Client: Which surface does the binder cover?

Consultant: A patch of loops and neighbouring helices on the glutaredoxin-like domain (DUF836) from the pseudomallei group, with an exposed tryptophan among many charged residues. Structures and changes in binding are all predictions, not measurements.

Client: The target is: MSSAARFTLYGRGWCHLCDDMRDALAPVAAEFSAGVDYVDIDADPALVARYDEDVPVLLLDGIEVCRHRFDDARVREALARRAP

The starting antibody Fv is: VH: EVQLVESGPALVKPTQTLTLTCSFSGFSLDDSRIGLSWIRQPPGKALEWLALIKVRSSSDYITYSSSLKTRLTISKDTSKSQVVLTMTNMDPVDTATYYCARGTEISPRSGVAFDLWGRGTLVTVSS VL: QPVLTQPPSASGTPGQRVTISCSGSSSNIGVYRVSWYQQVPGTAPKLLIYGNSNRPSGVPDRFSGSKSATSASLAISGLQSEDEADYYCAAQDLSNPYALVFGGGTKLTVL

Predicted structure:
């Protein structure tokens, strides 16, 4: 039995692409009972150094799935690879 | 034409509730890059940000100045292209010019700035 | 007390270059980009500089902005009498990234 899927979404406070990805991810994450951790990179200088202008960046279980815009097909494919 | 116009009472008595309306035209709040803020300026003093409303796909995002949040409510009326600010329990120290301003992500590297301001409306709080 | 610190006043004569400073912290200017606003007496503020150093359309190139570490600077070259105004810096702050914190303003007098 695998653990529940967990997304990490790196974003910023006022970032329309980050807001769009968060909103698009929510129903898909709910459908698969996946957790979502939203991380504001501006609170951590190491994350700013790493991601800065690249946000939003979406990871599933630590592996990047997409960035900048939500990719429904890639997200669903990544979730399907986790299924039993 | 793109503009913001503030309206509301010029005079309010202490303890009363202030209601201000920002009528906007020439753009849509459905643009996720845009938010509408209220900013005030007491006579001879600095600008003070009060509140923001911006549209999101699921629901509006709203936030307030931490020092004033218990007294402020911001909402929109999409049928009238208006944003409304309510501020309770007015006091003479709240005498100020109240501005409506549009905040926007101007480019991916520019951050956020207020690129459009209304002319402001002076509200005097006096007995 | 404004979060960002500006000198309360500045002055210059026509043709001179004047610099207005804006001092912040690692929670605002150290992380976020700076904007500047010009407010001519009796009028609403107007966006003068965004993204640290960019000018919106209609702003003369004699206005320039810069940022270093936790401080920002507005420079006005070729000073003109119509530049007499209040100048405000602003930036987001980690305490509420959806809001801008303003400087206390600098009253520029053209002598």
């Amino acid at each position: 039995m695998s653990s529940a899927a967990r997304f990490t979404l790196y974003g910023r406070g006022w970032c329309h692409l980050c807001d769009d990805m968060r909103d698009a991810l929510a129903p898909v994450a709910a459908e698969f009972s996946a957790g979502v951790d939203y991380v504001d990179i501006d609170a951590d200088p190491a994350l700013v150094a790493r991601y800065d202008e690249d946000v939003p960046v979406l990871l599933l279980d630590g592996i990047e799935v997409c960035r900048h815009r939500f990719d429904d097909a890639r997200v669903r494919e990544a979730l399907a690879r986790r299924a039993p | 034409e793109v503009q913001l116009v503030e309206s509301g009472p010029a005079l309010v008595k202490p303890t009363q509730t202030l209601t201000l309306t920002c009528s906007f035209s020439g753009f849509s709040l459905d643009d996720s890059r845009i938010g509408l803020s209220w900013i005030r300026q007491p006579p001879g003093k600095a600008l003070e940000w009060l509140a923001l409303i911006k549209v999101r796909s699921s629901s509006d995002y709203i936030t307030y100045s931490s020092s004033l949040k218990t007294r402020l409510t911001i909402s929109k009326d999409t049928s009238k292209s208006q944003v409304v600010l309510t501020m309770t329990n007015m006091d003479p120290v709240d005498t100020a010019t109240y501005y409506c301003a549009r905040g926007t992500e101007i480019s991916p590297r520019s951050g956020v700035a207020f690129d459009l301001w209304g002319r402001g409306t002076l509200v005097t709080v006096s007995s | 007390q404004p979060v960002l610190t500006q000198p309360p006043s500045a002055s210059g004569t026509p043709g001179q270059r004047v610099t207005i400073s804006c001092s912040g912290s690692s929670s605002n200017i150290g992380v976020y980009r700076v904007s500047w606003y010009q407010q001519v007496p009796g009028t609403a503020p107007k966006l003068l500089i965004y993204g640290n150093s960019n000018r919106p359309s209609g702003v003369p190139d004699r206005f320039s902005g810069s940022k270093s570490a936790t401080s920002a600077s507005l420079a006005i070259s070729g000073l003109q009498s119509e530049d007499e105004a209040d100048y405000y810096c602003a930036a987001q702050d980690l305490s509420n990234p959806y809001a801008l914190v303003f400087g206390g303003g600098t009253k520029l007098t053209v002598l």

Consultant: H: and L: mark its heavy and light chains, each numbered sequentially; unprefixed residues are the target's. Each step is compared with the reference, the best design so far.

Client: Following L:Y32S/L:P97I/L:Y98F, how does binding compare?

Consultant: It is predicted to be worse. L:Tyr32 rests on Asp42, L:Pro97 on Gly13, and L:Tyr98 on Gly13 and Trp14 while hydrogen-bonding to Asp19. Phenylalanine cannot make that bond, but the variant's placement is too uncertain to assign blame.

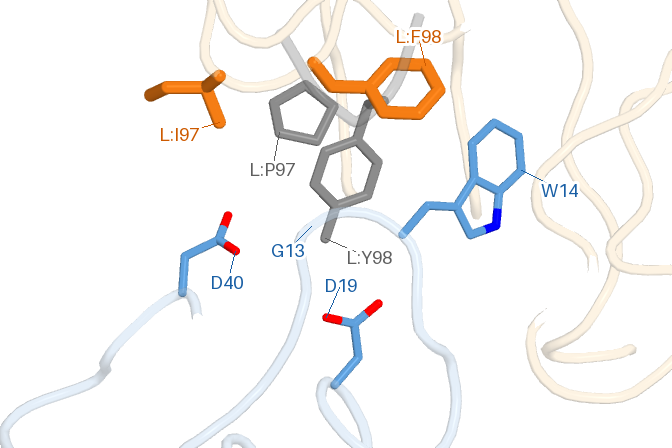
L:Y98F and L:P97I on the reference pose near Gly13, Trp14, Asp19 and Asp40, with old side chains gray, new ones orange and target residues blue. Dashes in these pictures mark polar contacts in a single prediction; some don't hold up in repeat predictions, and the text doesn't count them.

Client: Suppose H:K54F/L:P97H were present. Would it be a poorer binder?

Consultant: Yes, far poorer in the prediction, with no reliable pose. H:Lys54, in CDR-H2, lies against Trp14 and forms a salt bridge with Asp19, which phenylalanine cannot replace. Histidine beside Gly13 may also contribute.

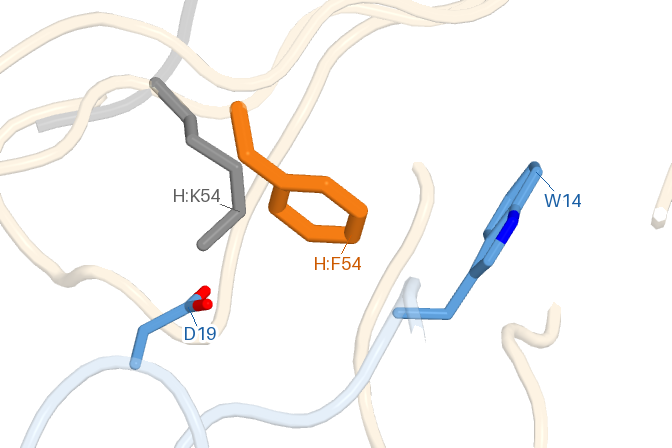
H:K54F beside Trp14 and Asp19.

Client: Does L:R33E/L:L94P weaken or strengthen binding?

Consultant: Neither; predicted binding is steady, so the reference stays. L:Arg33 sits near the like-charged Arg12, and L:Leu94 touches Asp42 and Ala43. Neither replacement keeps a lasting contact, and the H:Lys54 bridge to Asp19 goes. Relieved repulsion may offset those losses.

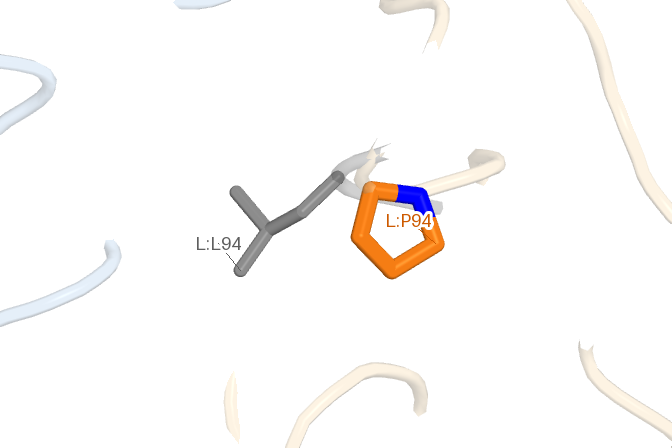
L:L94P with the old binder on the new pose, and no target residue close enough to draw.

Client: Might H:R33S/H:E105H be expected to bind more poorly?

Consultant: Yes, poorer binding is expected. H:Arg33 leans on His16, while H:Glu105, in CDR-H3, lies along Trp14, Cys15 and His16 and hydrogen-bonds to the last one's backbone and side chain. Disturbing both partners of His16 plausibly hurts, though the new pose is uncertain.

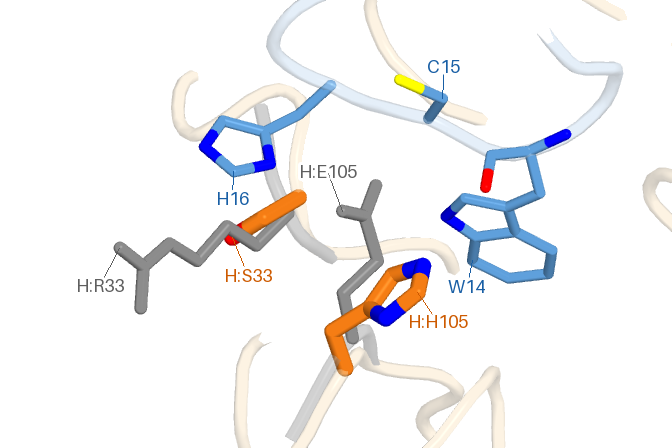
H:E105H and H:R33S on the reference pose beside Trp14, Cys15 and His16.

Client: Say we engineer in H:P108H/H:V112P. Gain, loss or no real change?

Consultant: A large predicted gain, making this the reference. H:Pro112 meets Trp14 as valine does, and neither residue at H:108 has a lasting contact. Elsewhere, H:Ser32 reaches His16, and H:Arg56 and H:Ser58 gain contacts with Asp23, while L:Pro97 leaves Gly13. Moving a proline may reshape CDR-H3 favorably.

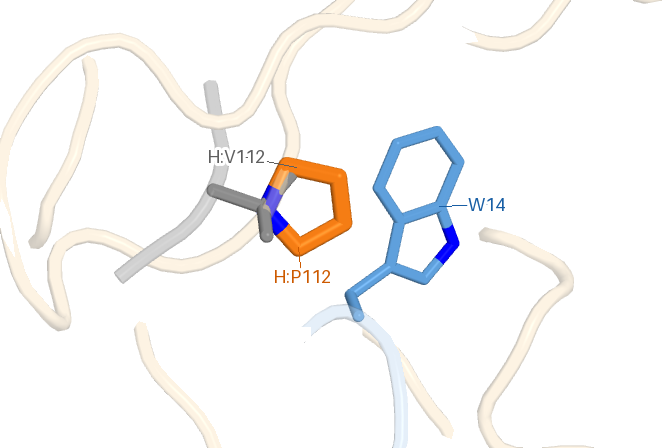
H:V112P beside Trp14.

Client: If we swap in H:S58T/H:R109K, does the binder hold on any differently?

Consultant: Yes, its predicted hold weakens. Threonine keeps serine's hydrogen bond to Asp23, and H:Lys109 trades arginine's proximity to Arg12 for a salt bridge with Glu53. That looks helpful, so the contacts don't explain the loss.

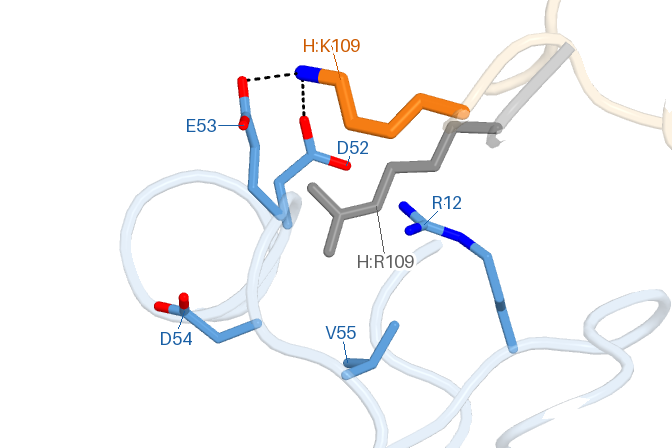
H:R109K near Arg12, Asp52 and Glu53.

Client: How does H:L52H/H:R109H compare with the reference?

Consultant: It is modelled to bind worse. H:His52 still touches Trp14, and H:His109 meets Glu53 instead of sitting near Arg12. But H:Lys54 leaves Trp14, H:Ser32 leaves His16 and H:Arg56 slips off Asp19. A polar ring may suit the tryptophan less than leucine does.

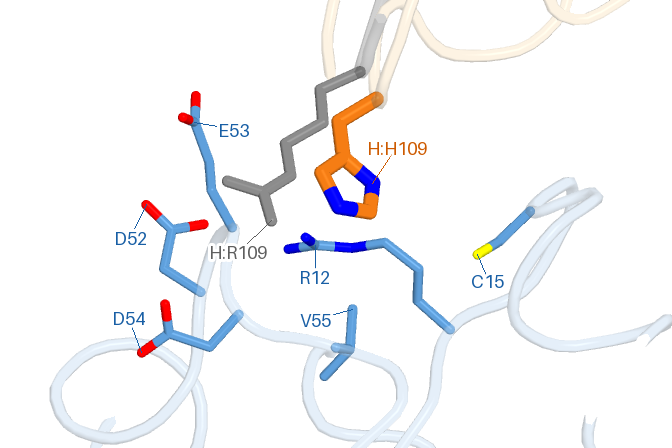
H:R109H near Arg12, Cys15, Asp52 and Glu53.

Client: Would H:T104V/H:R109G make it a poorer binder?

Consultant: No, a better one by prediction, and it becomes the reference. H:104 only grazes Trp14 either way. The pose shifts, and H:Gly109 makes backbone hydrogen bonds to Arg12 and Trp14. H:Ser107 bonds to Glu53 and H:His108 reaches Leu17, although H:Ser32 loses its contacts with His16 and Asp20. Shedding a long cation near Arg12 probably lets the loop approach, though the valine may contribute.

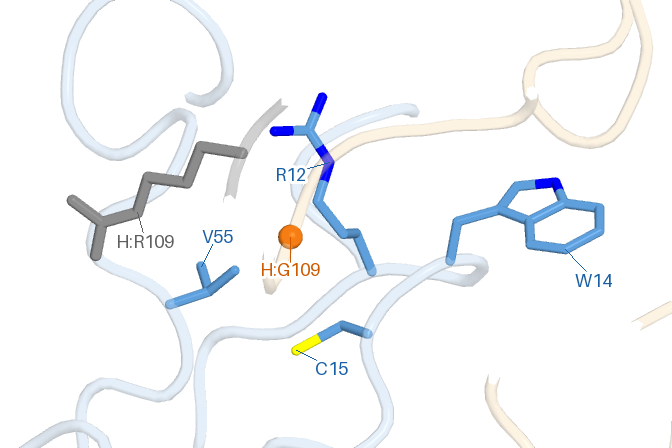
H:R109G with the old binder on the new pose, near Arg12, Trp14 and Cys15.

Client: Does H:K54F/H:G109E/L:V31W weaken or strengthen binding?

Consultant: It weakens predicted binding greatly, and no dependable pose emerges. H:Lys54 lies against Trp14, H:Gly109 bonds to Arg12 and Trp14, and L:Val31 brushes Val48. All three replacements are bulkier, so crowding is plausible, but the culprit is unclear.

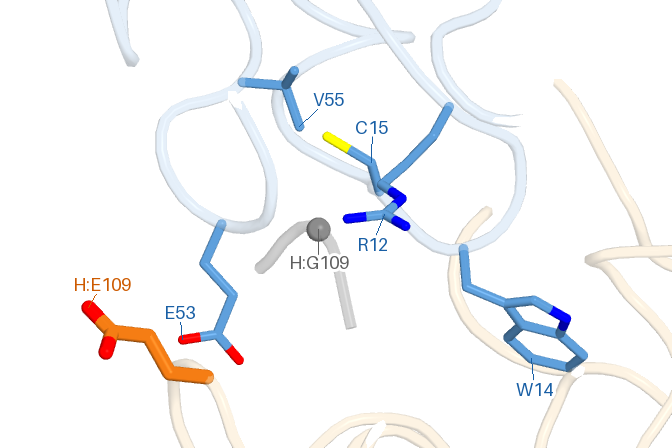
H:G109E on the reference pose near Arg12, Trp14 and Glu53.

Client: Might H:I34L/L:Y32L bind more poorly?

Consultant: Yes, that is the prediction. H:34 remains at the fringe of Trp14. L:Tyr32 covers Asp42 and hydrogen-bonds to it, whereas leucine merely skims Arg12 and Val48. CDR-L3 also loses contacts with Asp42, Gly13 and Trp14, despite heavy-chain gains at Asp19 and Gly13. The aromatic ring may help seat the light chain.

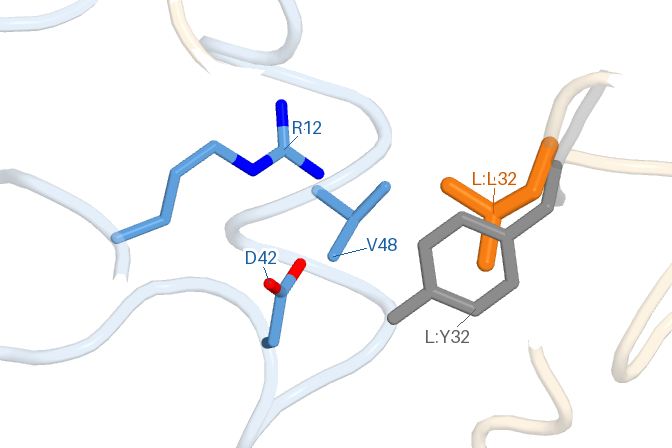
L:Y32L near Arg12, Asp42 and Val48.

Client: With H:S110R/L:L94M, is there a gain, a loss or no real change?

Consultant: A large computed loss. L:94 touches Pro45 either way. H:Ser110 bonds to Trp14, backbone to backbone; arginine instead bridges to Asp52 and Glu53, close to Arg12. Meanwhile L:Arg33 loses its bridge to Asp52 and H:Ser107 its bond to Glu53. The new cation seems to displace existing partners.

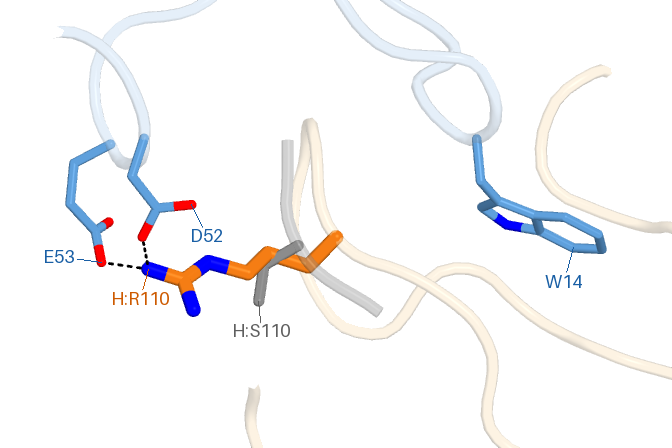
H:S110R beside Trp14, Asp52 and Glu53.

Client: If we swap in H:S107H/H:G109D/L:A99I, does its hold change?

Consultant: Yes, it is predicted to hold far less well. H:His107 lacks serine's bond to Glu53, and L:99 stays out of contact. H:Asp109 bridges to Arg12 but also approaches the like-charged Asp52 and Glu53, and the backbone bonds from H:109 and H:110 to Trp14 vanish. Such a mixed patch may be hard to satisfy with a charge.

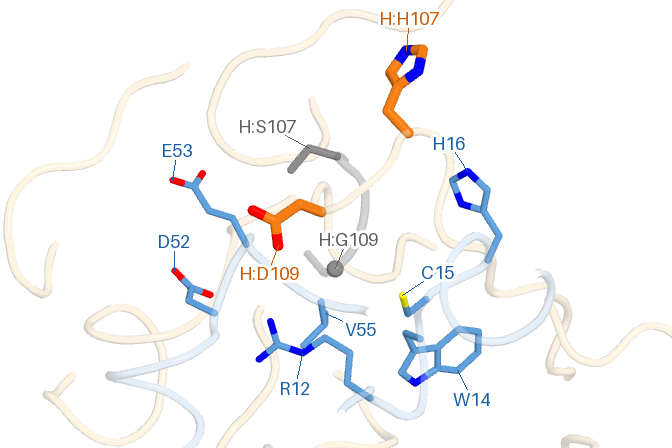
H:G109D and H:S107H near Arg12, Trp14, Asp52 and Glu53.

Client: Following H:S57R/H:G109R, how does binding compare?

Consultant: It is predicted to be worse. H:Arg57 still hydrogen-bonds to Asp23, now through its backbone. H:Arg109 rests on Glu53 without glycine's backbone bonds, while H:Ser107 and H:His108 lose their bonds to Glu53. This fits a loop with little room at H:109.

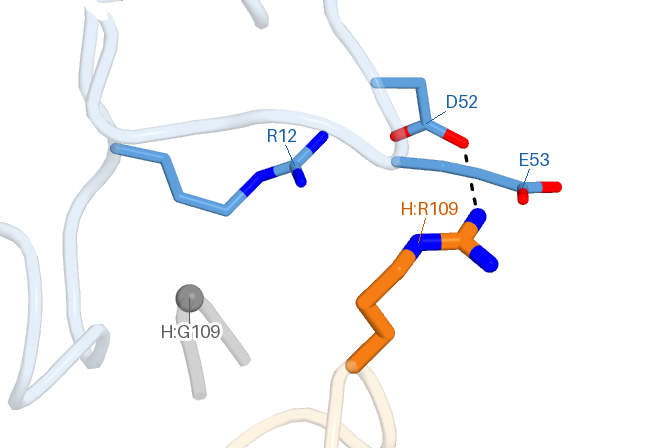
H:G109R with the old binder on the new pose, near Arg12, Asp52 and Glu53.

Client: Suppose H:G109I/L:Y32N were present. A poorer binder?

Consultant: Yes, a poorer one is expected. The pose shifts, with H:Ile109 against Asp52 and Glu53 and glycine's backbone bonds gone, so uncharged bulk seems no remedy. L:Asn32 hardly reaches Asp42, which tyrosine covers, and H:Arg33 loses a hydrogen bond to His16. Either change could be responsible.

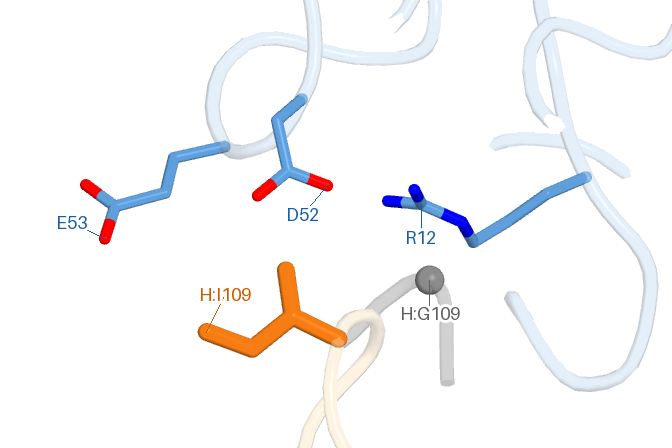
H:G109I with the old binder on the new pose, near Arg12, Asp52 and Glu53.

Client: Does H:P112E/L:R33H weaken or strengthen binding?

Consultant: It weakens it greatly in the prediction. H:Glu112 still meets Trp14, but puts a charge where proline offers a rigid, nonpolar ring, and H:Ser110 loses its backbone bond there. L:Arg33 bridges to both Asp52 and Glu53, whereas histidine keeps only a hydrogen bond to Glu53. Both changes plausibly hurt.

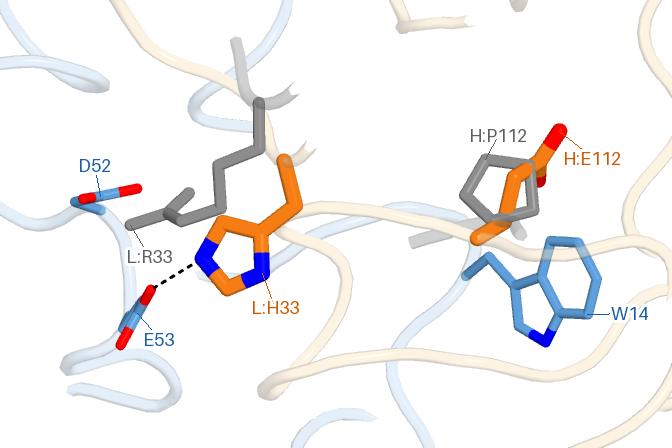
L:R33H and H:P112E beside Trp14, Asp52 and Glu53.

Client: Might H:S32A/L:Y98H be expected to bind more poorly?

Consultant: Yes, it is expected to. H:Ala32 settles on His16, which serine only brushes. L:His98 keeps tyrosine's backbone bond to Trp14 and adds a hydrogen bond to Asp40, but leaves Gly13. Covering Gly13 may matter more than an extra polar bond.

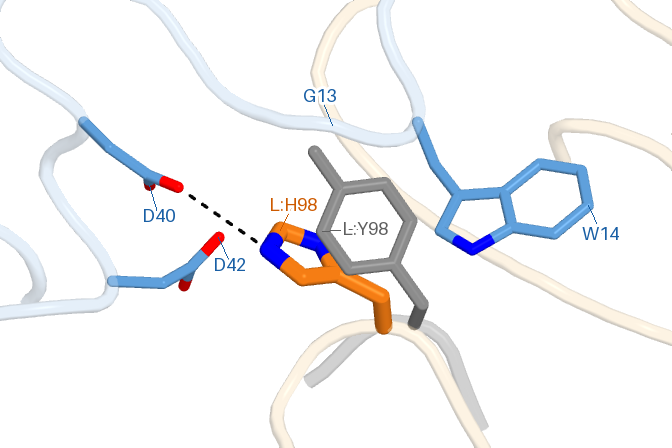
L:Y98H near Gly13, Trp14, Asp40 and Asp42.

Client: Say we put in H:H108P/H:P112V. Gain, loss or no real change?

Consultant: A large predicted loss, mirroring the earlier step it undoes. H:His108 touches Leu17 and His68 and bonds to the Glu53 backbone; proline keeps only Leu17. Valine still meets Trp14, but H:Ser110 and L:Tyr98 lose their backbone bonds to it. The pair matters, though their shares remain unknown.

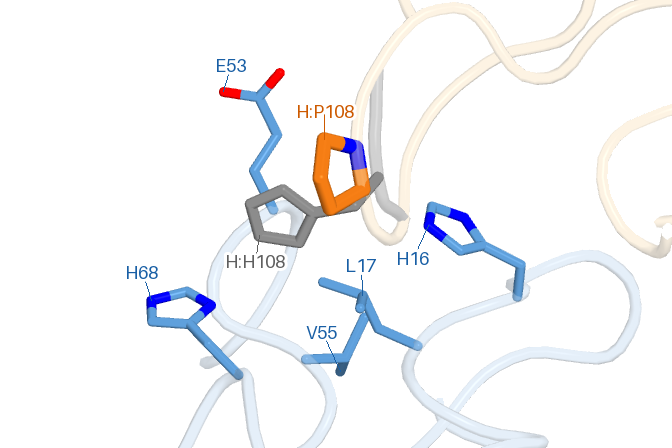
H:H108P near His16, Leu17, Glu53 and His68.

Client: If we swap in H:S59E/L:Y32F/L:Y98I, does it hold on any differently?

Consultant: Yes, it is predicted to hold better, and becomes the reference. H:59 has no lasting contact either way. L:Phe32 stays on Asp42 without tyrosine's hydrogen bond, suggesting the ring matters more than the hydroxyl. L:Ile98 keeps Gly13 and the backbone bond to Trp14, and adds nonpolar contact with that tryptophan. L:Val31 gains Pro45, though L:Arg33 nears Arg12. No single change can take the credit.

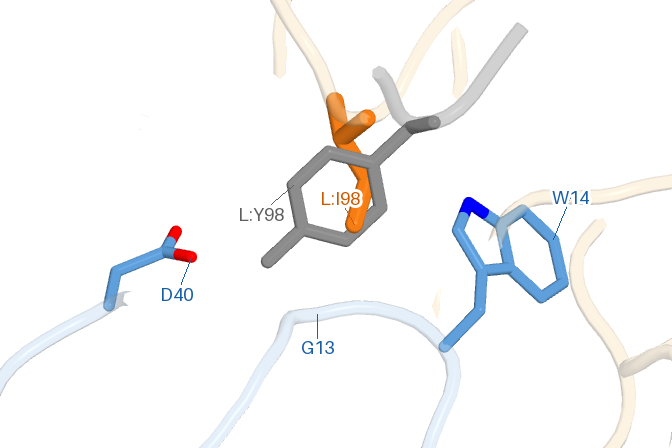
L:Y98I beside Gly13, Trp14 and Asp40.

Client: Which design is best overall?

Consultant: That one, combining H:S59E/H:T104V/H:P108H/H:R109G/H:V112P with L:Y32F/L:Y98I. It is predicted to bind far better than the start, with a confidently modelled interface.

Its sequence is: VH: EVQLVESGPALVKPTQTLTLTCSFSGFSLDDSRIGLSWIRQPPGKALEWLALIKVRSSEDYITYSSSLKTRLTISKDTSKSQVVLTMTNMDPVDTATYYCARGVEISHGSGPAFDLWGRGTLVTVSS VL: QPVLTQPPSASGTPGQRVTISCSGSSSNIGVFRVSWYQQVPGTAPKLLIYGNSNRPSGVPDRFSGSKSATSASLAISGLQSEDEADYYCAAQDLSNPIALVFGGGTKLTVL

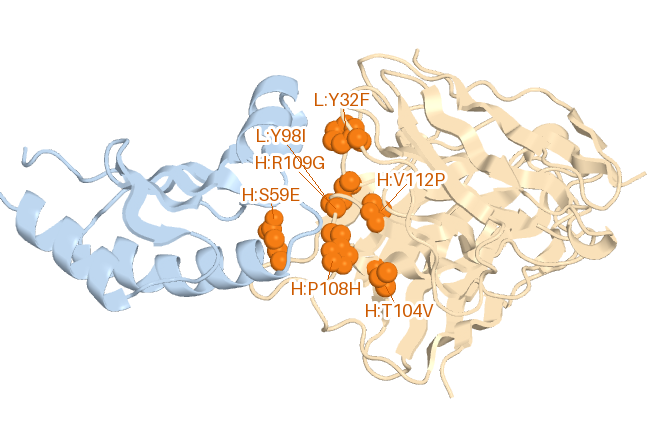
The final complex, target pale blue and binder pale orange, with side chains that differ from the start as orange spheres.

Client: So what does this target want from a binder?

Consultant: The predictions favor nonpolar contact around Trp14, from H:Leu52, H:Pro112, L:Ile98 and the stalk of H:Lys54. They favor polar partners nearby: H:Glu105 and H:Arg33 for His16, H:Arg56 for Asp19, H:Ser57 for Asp23, and L:Arg33 for Asp52 and Glu53. An aromatic ring at L:32 suits Asp42, with aliphatic L:Val31 and L:Leu94 over Pro45. In CDR-H3 they favor H:His108 paired with H:Pro112, and small residues at H:107, H:109 and H:110, which appear to let the backbone reach Trp14.

They disfavor bulk or charge at H:109 and H:110, phenylalanine at H:54, and salt bridges gained at the cost of backbone bonds. Every step combines changes, so each single-position preference remains an inference.